A minibinder against a bacterial BolA family transcriptional regulator

Our starting design is an 86-residue minibinder that lays its third strand and first helix against a bacterial BolA family transcriptional regulator. The structures and binding effects we will discuss are all computed, and none has been measured.

The target sequence: MELRERIENRLRDKLAAERVEIVDESHLHVGHEGARGGGGHLRAVIVSDRFAGQSAVERQRMVYGVLADEMKAEIHALSMQTLTPDEWNQQD

The starting binder: MTVRIISKSEDGDDVIYDLEVEKDGETRRREIALEKSMTADEVAEWLAAWFPDVASDEEGARALLRAAELAMEPGEPGELEIPISN

Predicted complex (target, then binder):
């Protein structure tokens, strides 16, 4: 199973997320190790009711807890946006 | 090994740091959310979770603590290099 798919499935399961979008941005990093190896430079949008009442730090802690193994070796760069469904709907 | 604070931005009560760590020829970069109320010790533990391969080494863990101390200083850091081998 591809890294991106594996991460998506775990986030949906562990955070009961209603939306998980993961984009591999490795091709956007010129002159870095990620460009040579491919993968590992990810941008994630995660929407979950479990983020309600949580600070940005708390939300990152929840996500990072799910992805701890991948952060050790497979994920070189990670950017994330963590939203409640209300916050997601208000972005339009 | 080096730890660089690339940028700092504020989002309400949170501060988002763009950190880059270079170790053994490999570079890792993370956008990390911090709360303004966090102590340096709390930040250091948080950074260790983001850089587990660095934190598993005693010298790396001290470097992350030093980075946390600098991250909690007021003002905009610009681009800072943090010495790792003290």
């Amino acid at each position: 199973m591809e890294l991106r798919e594996r991460i998506e499935n775990r986030l949906r399961d562990k955070l009961a997320a209603e939306r998980v979008e993961i984009v591999d941005e490795s091709h956007l990093h010129v002159g870095h190790e990620g460009a040579r190896g491919g993968g590992g430079h990810l941008r994630a949008v995660i929407v979950s009711d479990r983020f309600a009442g949580q600070s940005a730090v708390e939300r990152q802690r929840m996500v990072y807890g799910v992805l701890a193994d991948e952060m050790k070796a497979e994920i070189h760069a990670l950017s994330m946006q963590t939203l409640t469904p209300d916050e997601w709907n208000q972005q339009d | 090994m080096t730890v660089r604070i690339i940028s700092k931005s504020e989002d309400g009560d949170d501060v988002i740091y763009d950190l880059e760590v270079e170790k053994d020829g490999e570079t890792r970069r993370r956008e990390i959310a911090l709360e303004k109320s966090m102590t340096a010790d709390e930040v250091a533990e948080w950074l260790a979770a983001w850089f587990p391969d660095v934190a598993s080494d005693e010298e790396g863990a001290r470097a992350l603590l030093r980075a946390a101390e600098l991250a909690m200083e007021p003002g905009e850091p610009g681009e800072l290099e943090i010495p790792i081998s003290n």

The binder's third strand runs along target residues H76 to S79, with binder R30 hydrogen bonding to the target backbone. From the first helix, binder W46 and W50 cover a helical face made of target V57, Q60, R61, Y64 and M71. Each variant is built on the best design so far, which we call the baseline, and substitutions always refer to the binder.

We begin with R30W and W46D. The arginine bonds to the backbone of target M71, I75 and H76, and the tryptophan rests on V57, Q60 and R61. Predicted binding is about the same, so the baseline stays. Binder W30 lies against target A77 and L78, while D46 forms a salt bridge with target R61, perhaps offsetting the lost contacts.

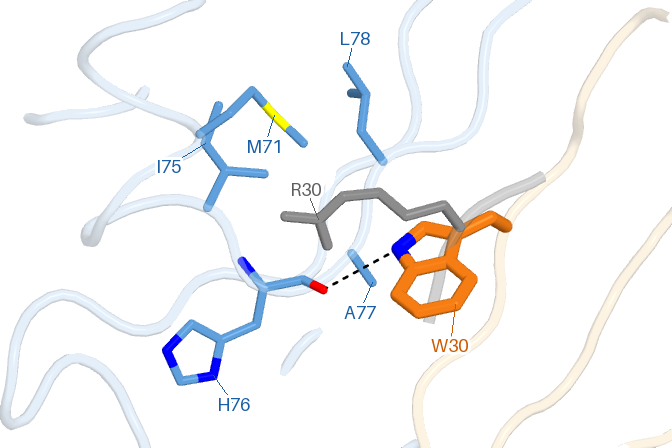
R30W beside target M71 and I75 to L78, with the old side chain gray, the new one orange and target residues blue. Throughout, dashed lines are the polar contacts of just the one model drawn; the text goes by what most predictions agree on, which may be fewer bonds.

Next comes D53N, at a second-helix position with no steady target contact. The variant is predicted to bind better and becomes the baseline. The asparagine has no lasting contact here either, so the contacts do not explain the gain.

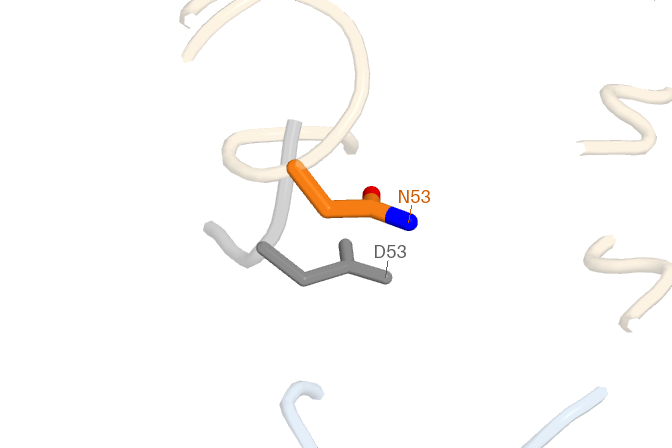
D53N, with no target residue near enough to draw.

R29S and L34Y both lie in the third strand. Binder R29 pairs its backbone with target H76 and L78, and L34 grazes target V57. The predicted effect is negative, and neither is kept. Both new residues repeat the old contacts, leaving the cause unclear.

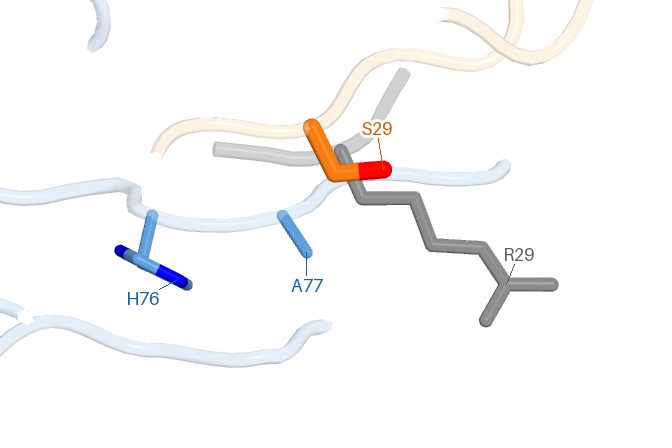
R29S beside target H76 and A77.

Now consider W46M and W50A. In this baseline the first tryptophan touches target Q60 and R61, and the second touches Q60, Y64 and M71. The modelled interaction gets stronger, and both substitutions carry forward. Binder M46 spans target V57, Q60, R61 and Y64, A50 touches target Y64, and binder P52 reaches target M71. Less bulk may let the helices settle together, though we cannot divide the credit.

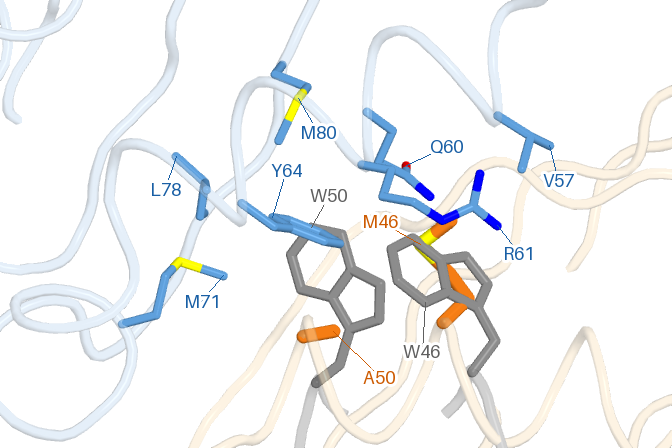
W46M and W50A facing target V57, Q60, R61, Y64 and M71.

M38F changes a loop residue resting on target V57, and N53E changes one that now touches target K72. The result is a large predicted loss, so we keep the baseline. Both positions retain their partners, but binder R30 loses its packing against target I75, and binder E35 leaves target V57. Restoring a negative charge at 53 may hurt, consistent with D53N, but the phenylalanine could also be responsible.

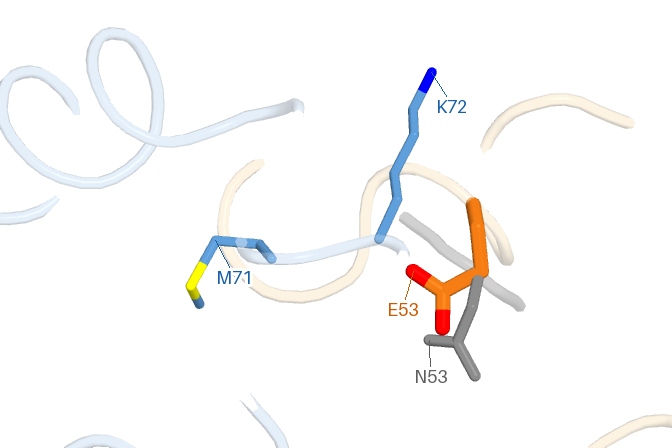
N53E near target M71 and K72.

M46V and A49Y replace the methionine spanning the target's helical face and an alanine on target Y64. Predicted binding hardly moves, and the baseline stands. Binder V46 only brushes the target, whereas Y49 lies against target R61 and Y64, so one position may recover what the other gives up.

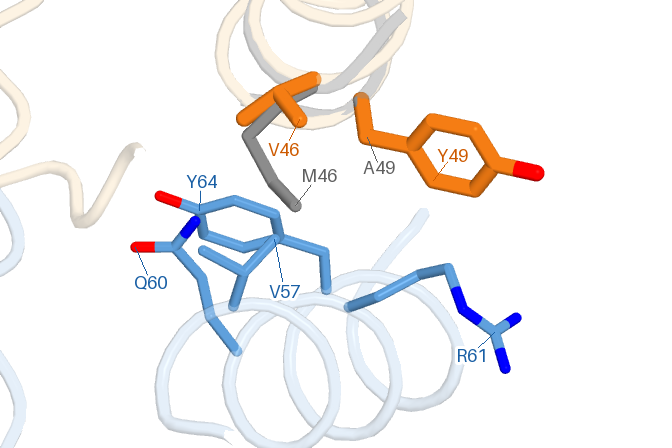
M46V and A49Y opposite target V57, Q60, R61 and Y64.

With R28W and M46Q, we replace an arginine lying on target H76 and that same methionine. The predicted effect is roughly neutral, and neither is adopted. Binder W28 spreads over target K72, A73, I75 and H76, while Q46 trades broad packing for a hydrogen bond to target Q60. Again the changes may cancel.

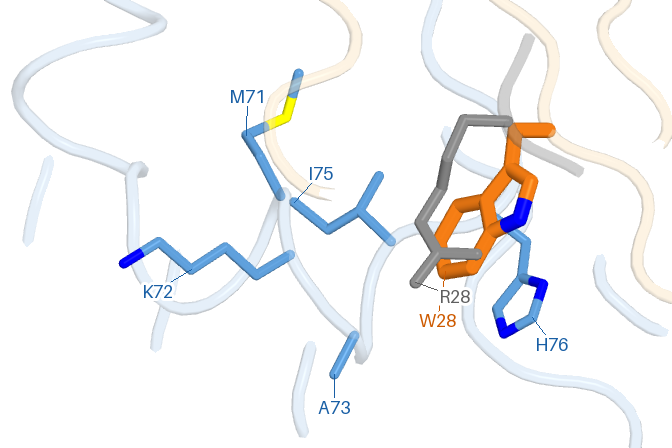
R28W beside target K72, A73, I75 and H76.

R29A and N53R alter the residue paired with target H76 and L78 and the one touching target K72. The modelled interaction is about as strong as before, so the baseline holds. Both positions keep their contacts. Strand pairing uses backbone atoms, which probably explains why alanine can serve at 29.

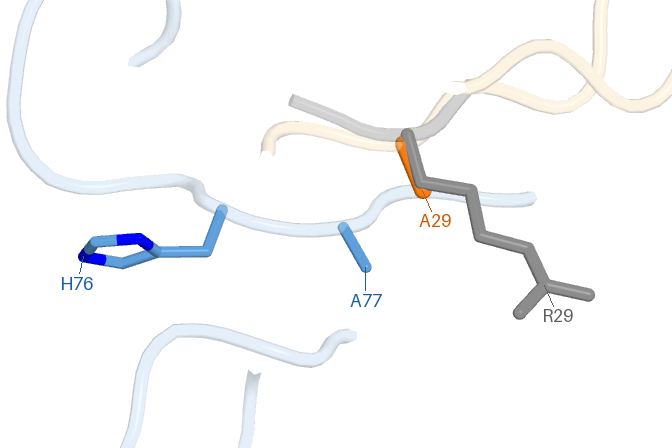
R29A next to target H76 and A77.

The next variant combines A49M, at the alanine on target Y64, with A67L, in the third helix and without steady target contact. It brings a predicted gain and becomes the baseline. Binder M49 covers target R61 and Y64, and binder E45 gains a salt bridge to R61. A flexible, nonpolar chain plausibly suits the arginine's stem and the tyrosine ring. L67 remains off the interface but could contribute through the fold.

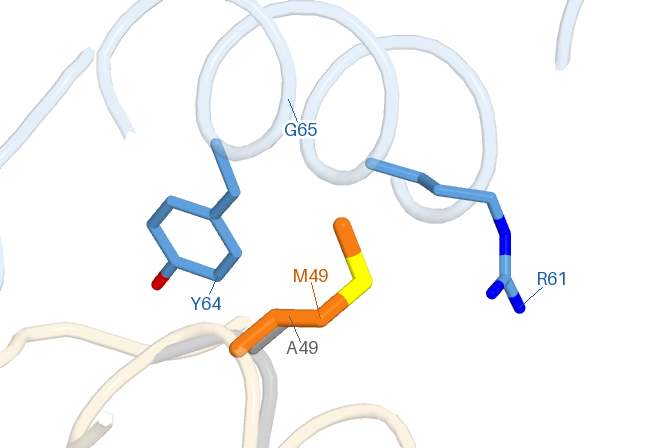
A49M facing target R61, Y64 and G65.

M46Y and A50M change the methionine on target Q60, R61 and Y64 and the alanine on Y64. This variant is predicted to bind far worse and is dropped. Binder Y46 hydrogen bonds to target Q60 and touches V57 and R61, M50 stays on target Y64, and the E45 salt bridge disappears. Enlarging both positions may crowd the helix, which fits the earlier gain from shrinking them.

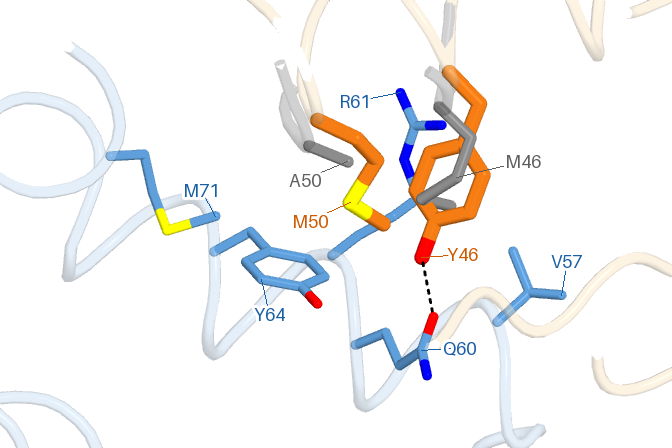
M46Y and A50M against target V57, Q60, R61 and Y64.

R29P comes alone, at the residue whose backbone pairs with target H76 and L78. The modelled interaction gets weaker, and arginine stays. Proline still touches target A77, but both backbone bonds are gone. Unlike serine and alanine, it has no amide hydrogen to donate, a likely reason the pairing fails.

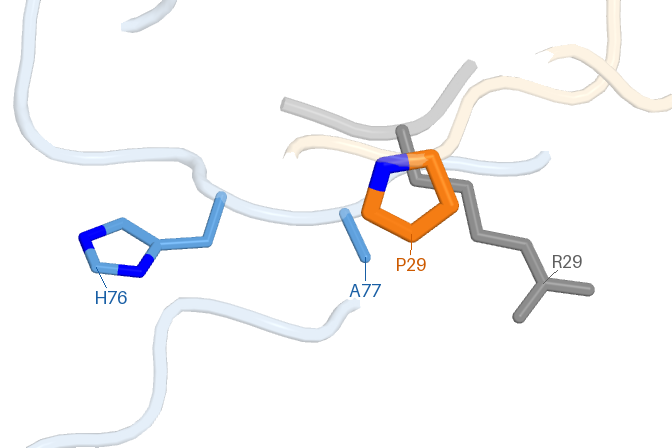
R29P alongside target H76 and A77.

T27L and I32H replace strand residues in light contact, the first with target H76 and the second with Q60 and Y64. The predicted effect is strongly negative, and both are discarded. Binder L27 remains peripheral, while H32 hydrogen bonds to target Q60 and Y64. Burying a polar ring in place of isoleucine may cost more than those bonds return, although its effect is not isolated.

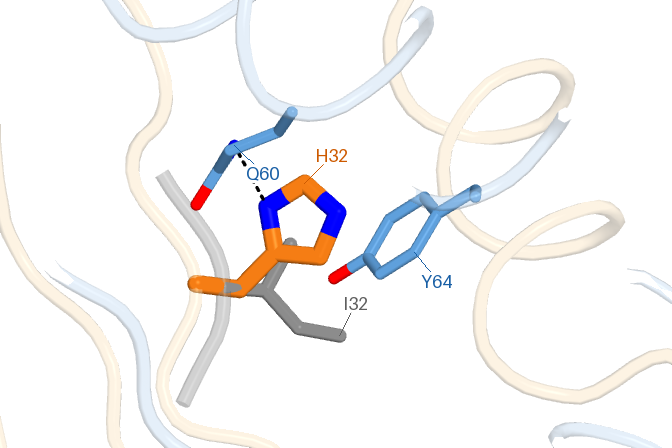
I32H near target Q60 and Y64.

We turn to R28G and M38W. The arginine bonds to the backbone of target K72 and leans on H76, and the methionine touches target V57. There is a predicted loss, leaving the baseline in place. Binder G28 scarcely reaches target H76, while W38 stays on target V57. The missing bond, glycine's flexibility or the bulkier loop could each matter.

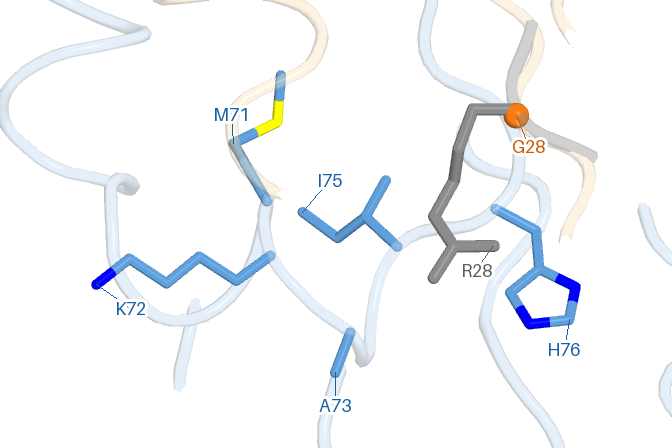
R28G beside target K72, A73, I75 and H76.

E31D and A33Y change a glutamate whose backbone pairs with target L78 and an alanine whose backbone bonds to target Q60. The variant is predicted to bind worse and is set aside. Those bonds survive, and binder Y33 adds packing on target A56 and Q60 and a bond to the M80 backbone. The E45 salt bridge is lost, however, perhaps because the large ring shifts the binder.

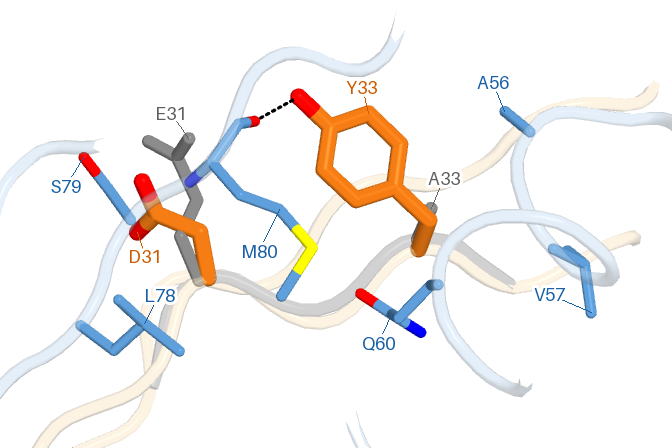
E31D and A33Y among target A56, Q60, L78, S79 and M80.

R30A and A33P replace the arginine bonded to target M71, I75 and H76 and the alanine bonded to target Q60. The modelled interaction gets much weaker, and we retain the baseline. Binder A30 only skims target Y64 and L78, and P33 touches target A56, V57 and Q60 without the backbone bond. Binder E31 also loses its pairing with target L78. Since R30W was tolerated alongside W46D, losing arginine may not be the whole explanation.

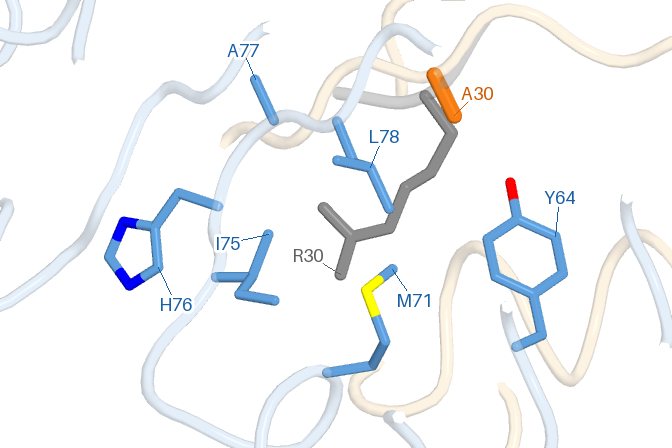
R30A with target Y64, M71, I75, H76 and L78.

E35Y and M49W alter a glutamate on target V57 and the methionine on target R61 and Y64. The predicted effect is negative, so neither stays. Binder Y35 adds a bond to target S55, but W49 sits on target Y64 and G65, and the E45 salt bridge goes. Loosening the hold on target R61 may outweigh the new bond.

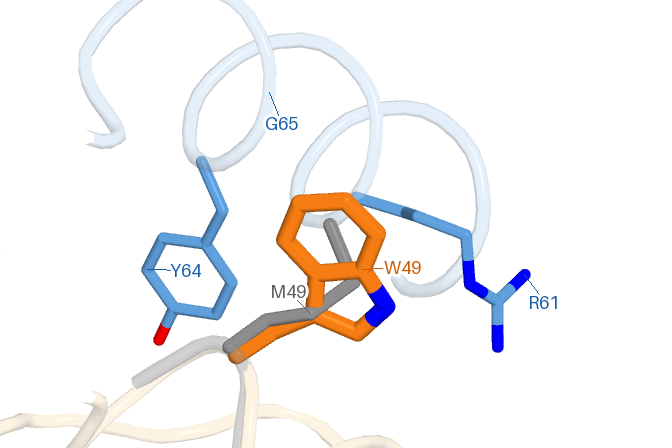
M49W facing target R61, Y64 and G65.

A33V and A71L change the alanine bonded to target Q60 and a third-helix alanine with no stable target contact. The variant is predicted to bind better, and both are kept. Binder V33 preserves the backbone bond and nestles against target A56, V57 and Q60. Valine suits strands and may fill this patch neatly, though L71, still off the interface, could help indirectly.

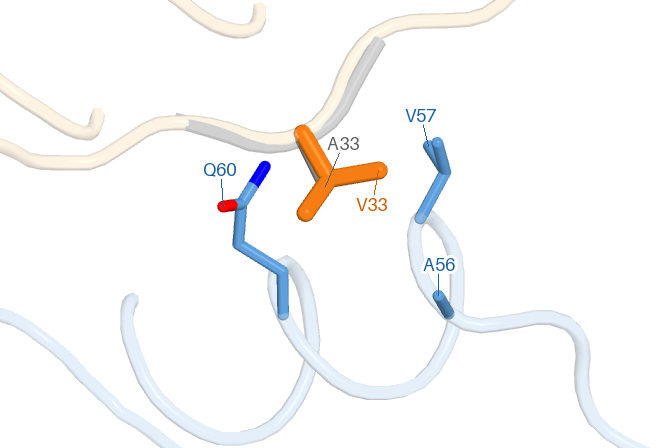
A33V against target A56, V57 and Q60.

That gives our best design, which carries A33V, W46M, A49M, W50A, D53N, A67L and A71L. It is predicted to bind far better than the start, with a confidently modelled interface.

Its sequence: MTVRIISKSEDGDDVIYDLEVEKDGETRRREIVLEKSMTADEVAEMLAMAFPNVASDEEGARALLRLAELLMEPGEPGELEIPISN

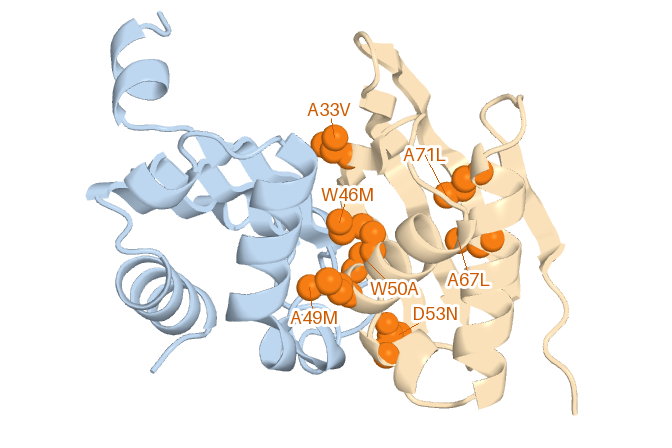
The final complex, with the target pale blue, the binder pale orange and the substituted side chains as orange spheres.

So what does this target want? The predictions favor a binder strand whose backbone at 29 and 31 pairs with target H76 and L78. Arginines at 28 and 30 reach the target backbone, though tryptophan was tolerated at each in paired substitutions. A compact valine at 33 covers target A56, V57 and Q60. On the binder helix, the predictions favor flexible methionines at 46 and 49 and a small residue at 50 around target R61 and Y64, with binder E45 bridging to R61. Nearby, they prefer asparagine to aspartate at 53.

They argue against proline in the pairing strand and against bulk at 46 and 50 together. More tentatively, because these came in pairs, they disfavor glycine at 28, histidine at 32, tyrosine at 33, aromatics at 38 and tryptophan at 49.